# Fitting a helical minibinder to the strands and loops of a fimbrial protein

This site on a fimbrial protein poses a mixed chemical problem. Its strands expose valine, methionine and threonine side chains, while the neighboring loops carry many carboxylates. A binder has to cover the nonpolar surface while accommodating charged groups that are costly to strip of water. Here the binder is a helical protein of 69 residues. All structures and outcomes below are computed predictions, and no affinity has been measured.

Target sequence: MYMGKKLLLATAMAVIVSGAAFADDQGSGKITFKGIVIDAPCSIAPDSVDKEVDLGEVTTAVINANKKSTPVPVDINLENCQLDDPADETDTPITKVDVTFTSAATDAADTSLMSNTYASGAQNVGVRLLDNAESAITLGEANEVELLAGSTTQTLHFKAVMEVPTGKTATAGQVEATANYVLMYK

Starting binder sequence: QSVKERALEGFALAEELYAQVLEYKDPQELKLLKYMYDESRKAKSWKRKLRNIQHLVRVAQEWLAEQAQ

In the starting model, the binder's helix 2 lies across the strands, with L32 and M36 against target V182 and Y35 hydrogen-bonded to target D98. Helix 3 adds H55 and V59 at target V182 and extends R48 toward the loop residue D91. Each variant makes one substitution in the parent sequence, meaning the best design up to that point, and is compared with it.

## K47→R

K47→R is likely an improvement. The lysine, on binder helix 3, has no stable partner on the target, whereas the arginine rests against target D85 and forms a salt bridge with it. Nearby, binder S45 and R48 pick up target D88, and the backbone of binder W46 hydrogen-bonds to target E89. Binder R48 lets go of target I94, and binder H55 of target V182.

Arginine's broad guanidinium group suits carboxylates, but the gain may come from the resettling around this acidic loop as much as from the salt bridge. R47 joins the parent sequence.

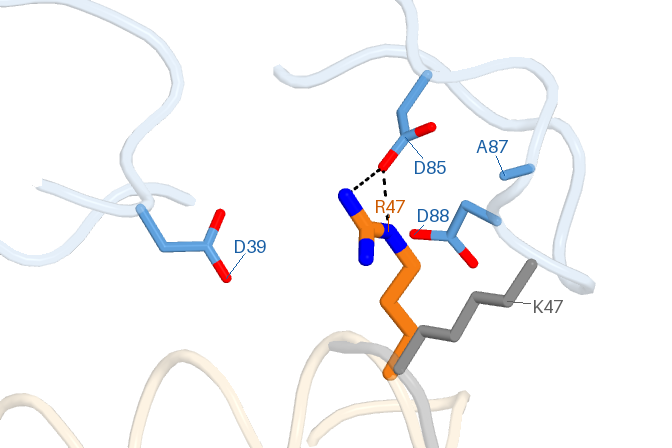
K47→R beside target D39, D85, A87 and D88, with the old side chain in gray, the new one in orange and target residues in blue. Here and below, any dashes link polar atoms that lie close in one sampled model; the description keeps to bonds found in a majority of the models.

## L32→I

Introduce L32→I and what you get is a steep decline in predicted binding. From helix 2, the leucine spans target T100 and V182. Isoleucine keeps T100 but trades V182 for T102. Binder Q28 also loses its hydrogen bond to the backbone of target T111, and binder R48 leaves target D88.

The two side chains are isomers, so shape is the probable cause: isoleucine branches next to the backbone and seems unable to reach the nonpolar V182 from here. L32 stays.

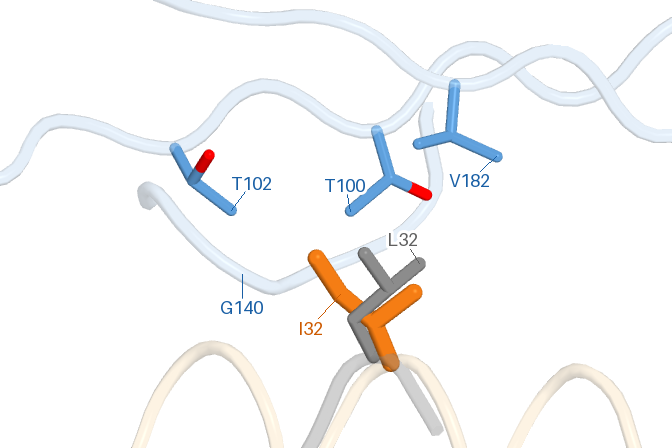
L32→I with target T100, T102, G140 and V182.

## L32→V

With L32→V in place, the modelled binder engages the target worse than the parent sequence does. Valine touches target T100 and G140 and again misses V182. Binder Q28 gives up G140, while binder R48 gains a hydrogen bond to the backbone of target P93.

Both β-branched replacements lose V182, which suggests that leucine's reach matters, although the contacts do not settle why valine costs less than isoleucine. The leucine is retained.

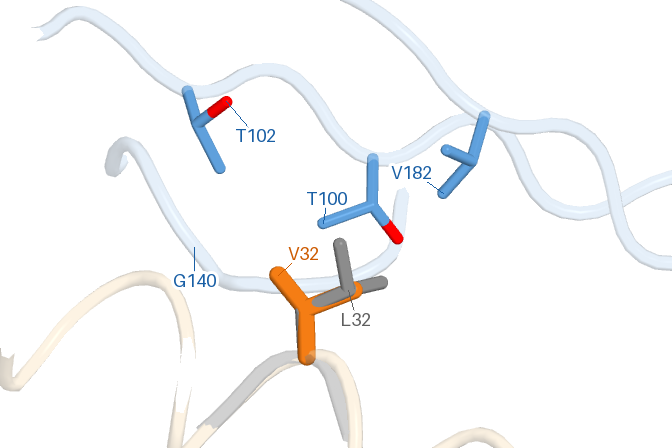
L32→V with target T100, T102, G140 and V182.

## K31→Y

With K31→Y, the binder plausibly binds the target worse. On helix 2, the lysine lies along target G140 and E141 and pairs its charge with E141. Tyrosine covers the same residues but, being neutral, cannot form the salt bridge. The backbone hydrogen bond from binder W46 to target E89 also disappears.

An aromatic ring appears to be poor compensation for an ion pair at this acidic loop. The parent sequence keeps K31.

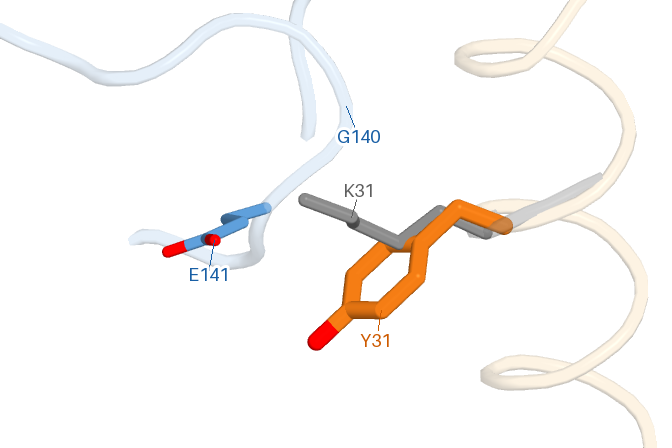
K31→Y next to target G140 and E141.

## Y35→W

What the Y35→W variant does to predicted binding is essentially nothing. The tyrosine on helix 2 contacts target D98, A142 and M184 and hydrogen-bonds to D98. Tryptophan keeps those neighbors and adds T100, but the hydrogen bond is gone. Binder L32 gains target T102, and binder Q28 loses target G140.

The extra surface may roughly offset the missing polar bond. Tryptophan is not carried forward.

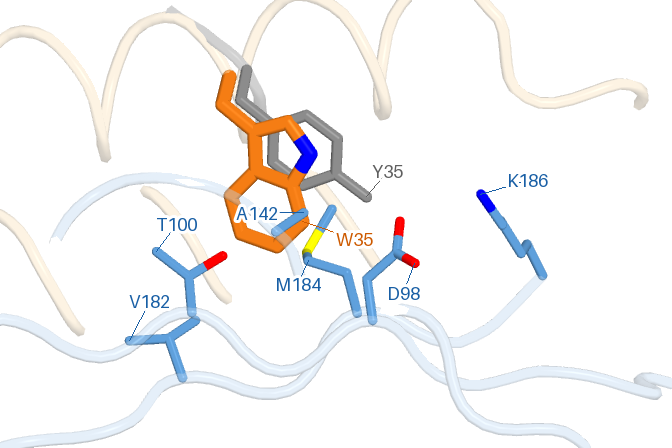
Y35→W among target D98, T100, A142, V182, M184 and K186.

## E23→K

With E23→K, the binder is expected to bind about as tightly as the parent sequence. Position 23 is on helix 1, and neither side chain holds a contact with the target. A charge reversal could in principle help near an acidic surface, but this one is probably too remote. E23 remains.

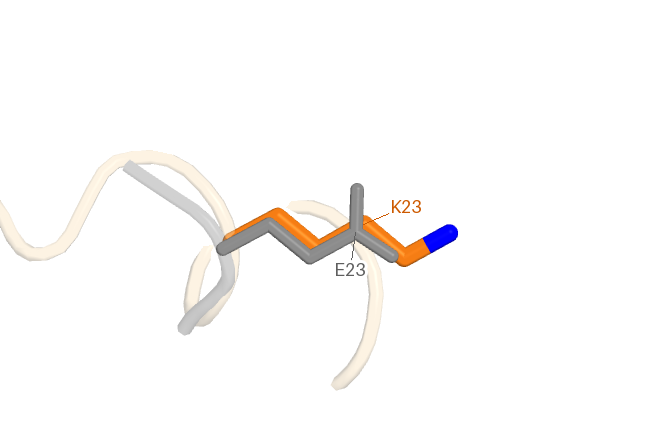
E23→K, with no target residue close enough to draw.

## Y35→H

Y35→H is likely a gain for binding. Histidine preserves the tyrosine's hydrogen bond to target D98 and its contact with A142, while no longer pressing against D98 or M184. Binder E39 now touches target M184.

Taken with the tryptophan variant, this suggests that more ring surface is not in itself an advantage here. A compact ring that still hydrogen-bonds to D98 may simply fit more easily. H35 enters the parent sequence alongside R47.

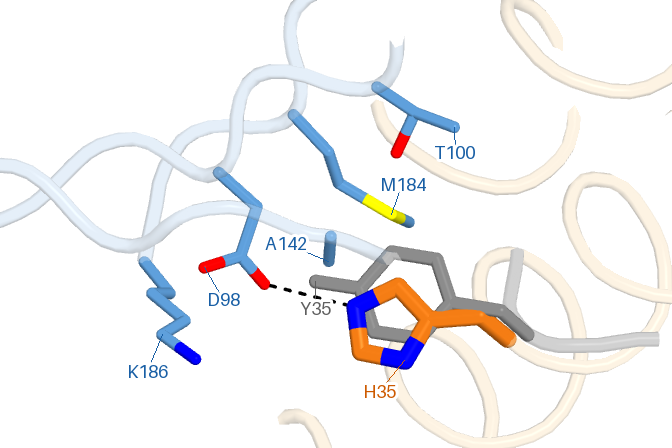
Y35→H among target D98, T100, A142, M184 and K186.

## V21→L

Introduce V21→L and predicted binding falls sharply. Neither residue at this helix 1 position engages the target. The changes appear at binder Q28, on helix 2, which loses target T102 and L139 along with its hydrogen bond to the backbone of S103.

One reading is that the larger side chain alters how the binder's helices sit together, displacing the start of helix 2. A residue can evidently matter without touching the target. V21 is kept.

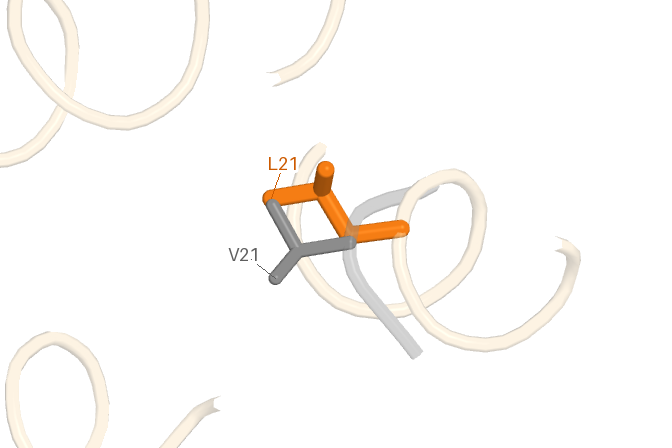
V21→L, with no target residue within drawing range.

## E39→K

With E39→K in place, the target is predicted to be engaged far worse than by the parent sequence. The glutamate on helix 2 rests against target M184. Lysine loses that contact and brings its positive charge close to target K186. Binder S45 and R47 both lose their hold on target D88.

Repulsion from K186 is a reasonable explanation: even a site rich in acids has spots where a cation is unwelcome. E39 stays.

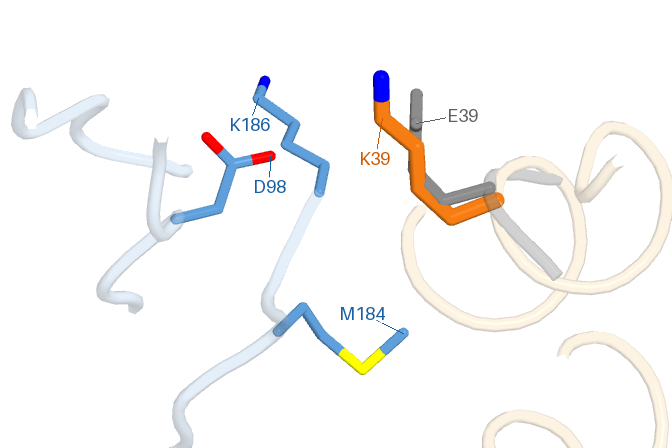
E39→K near target D98, M184 and K186.

## S45→P

With S45→P, the binder plausibly binds the target about the same. In the loop before helix 3, the serine hydrogen-bonds to target D88. Proline has no hydroxyl to donate and leans against target D91 instead. Binder K31, E39 and R47 lose close contact with target E141, M184 and D88, respectively.

These interactions seem to be dispensable, or else offset by proline's new contact and rigidity. The parent sequence keeps serine.

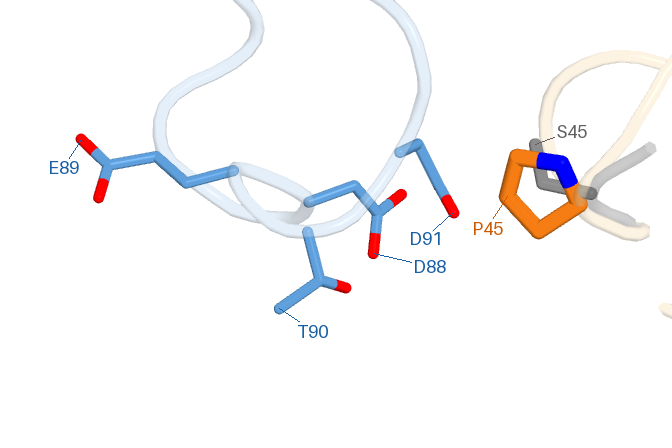
S45→P beside target D88, E89, T90 and D91.

## Q28→L

The effect of Q28→L on modelled binding is negligible. The glutamine on helix 2 touches target T102, L139 and G140 and hydrogen-bonds to the backbones of S103 and T111. Leucine retains only T102 and L139, while binder L32 also reaches T102.

Nonpolar contact apparently can stand in for the hydrogen bonds. Both accepted side chains cover T102 and L139, the very contacts lost with V21→L. Q28 remains.

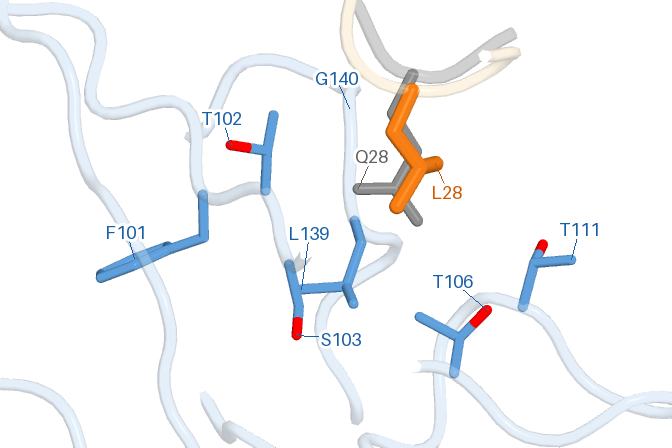
Q28→L with target T102, S103, T111, L139 and G140 among the surrounding residues.

## R51→K

With R51→K, the binder is expected to bind just as tightly. The arginine on helix 3 forms salt bridges with target D39 and D85. Lysine keeps its contact and ion pair with D39 but drops D85. A cation at D39 may be enough, with the link to D85 adding little. The substitution is not adopted.

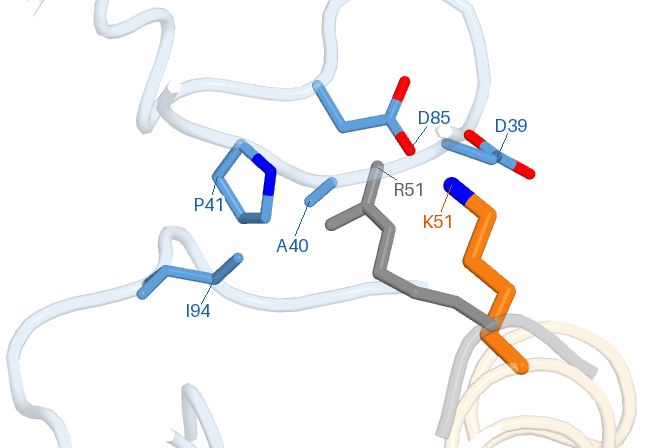
R51→K near target D39, A40, P41, D85 and I94.

## L30→V

L30→V is likely an improvement. Position 30 is on helix 2, but neither leucine nor valine makes a lasting contact with the target, so the contacts do not explain the gain. The smaller side chain might subtly change how this helix settles within the binder. V30 is carried forward with H35 and R47.

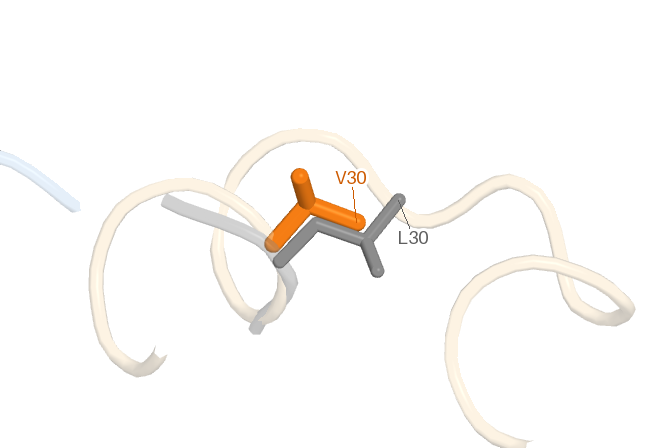
L30→V, with no target residue near enough to show.

## N52→L

Introduce N52→L and the prediction is a decline in binding. Asparagine and leucine both contact target M184 from helix 3, so the contacts give no clear cause. Leucine might seem a natural partner for methionine, but the position may prefer the flat, polar amide. N52 is retained.

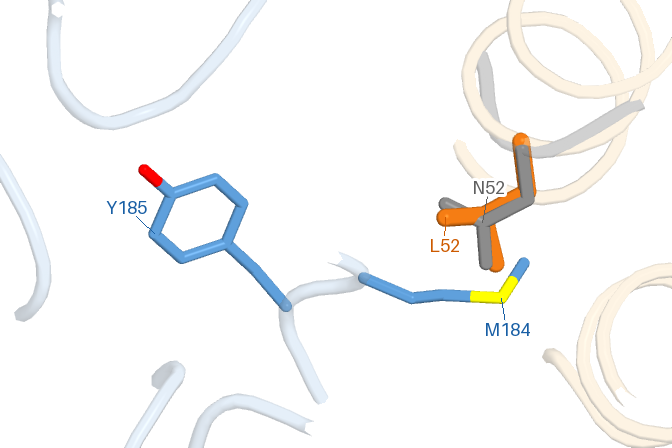
N52→L against target M184 and Y185.

## R47→Q

With R47→Q in place, the target is engaged about as well in the model as it is by the parent sequence. The arginine, which by now rests against target D88 and no longer bridges to D85, gives way to a glutamine touching target A87.

A positive charge therefore seems unnecessary here in this background. Both residues reach the loop, as the original lysine did not, which may be what counts. R47 stays.

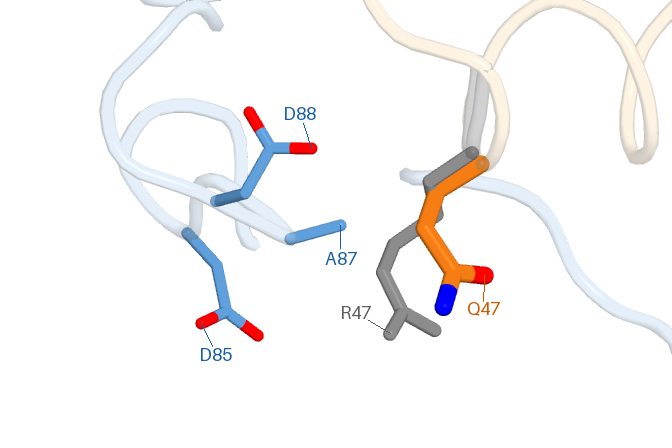
R47→Q beside target D85, A87 and D88.

## The resulting design

The best design overall combines K47→R, Y35→H and L30→V. It is predicted to bind far better than the starting design, and its interface is modelled with confidence.

Final binder sequence: QSVKERALEGFALAEELYAQVLEYKDPQEVKLLKHMYDESRKAKSWRRKLRNIQHLVRVAQEWLAEQAQ

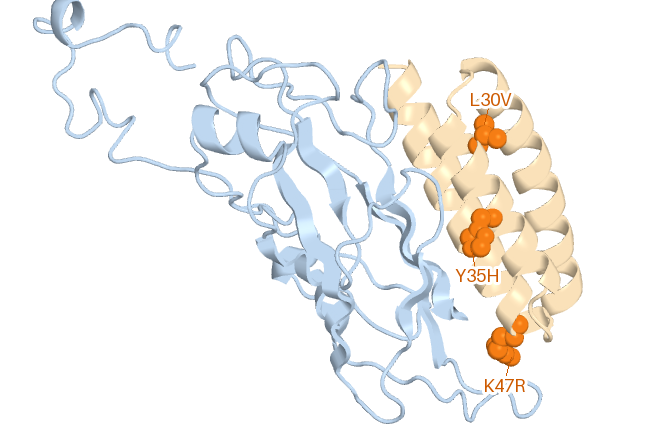
The final complex, with the target in pale blue, the binder in pale orange and the side chains that differ from the start as orange spheres.

## What this target wants from a binder

On the strands, the predictions favor nonpolar cover for target V182 and M184. Binder position 32 does best as leucine, spanning T100 and V182. M36 and V59 complete the patch, with H55 also hydrogen-bonding to the backbone of target L183, though these three are untested. Position 35 favors a compact hydrogen-bonding ring at target D98, and position 52 prefers asparagine to leucine. Glutamine or leucine at 28 can cover target T102 and L139.

At the acidic loops, the predictions favor lysine at binder position 31 for target E141, either arginine or lysine at 51 for D39, and arginine or glutamine at 47 to reach the loop around D88. Binder R48, also untested, pairs with target D91.

The models disfavor β-branched residues at binder position 32, tyrosine in place of K31, and lysine at 39 beside target K186, even though the retained E39 itself lies near the like charge of target D98. Away from the interface, they favor valine over leucine at both 21 and 30, so the residues supporting the binding face deserve attention too.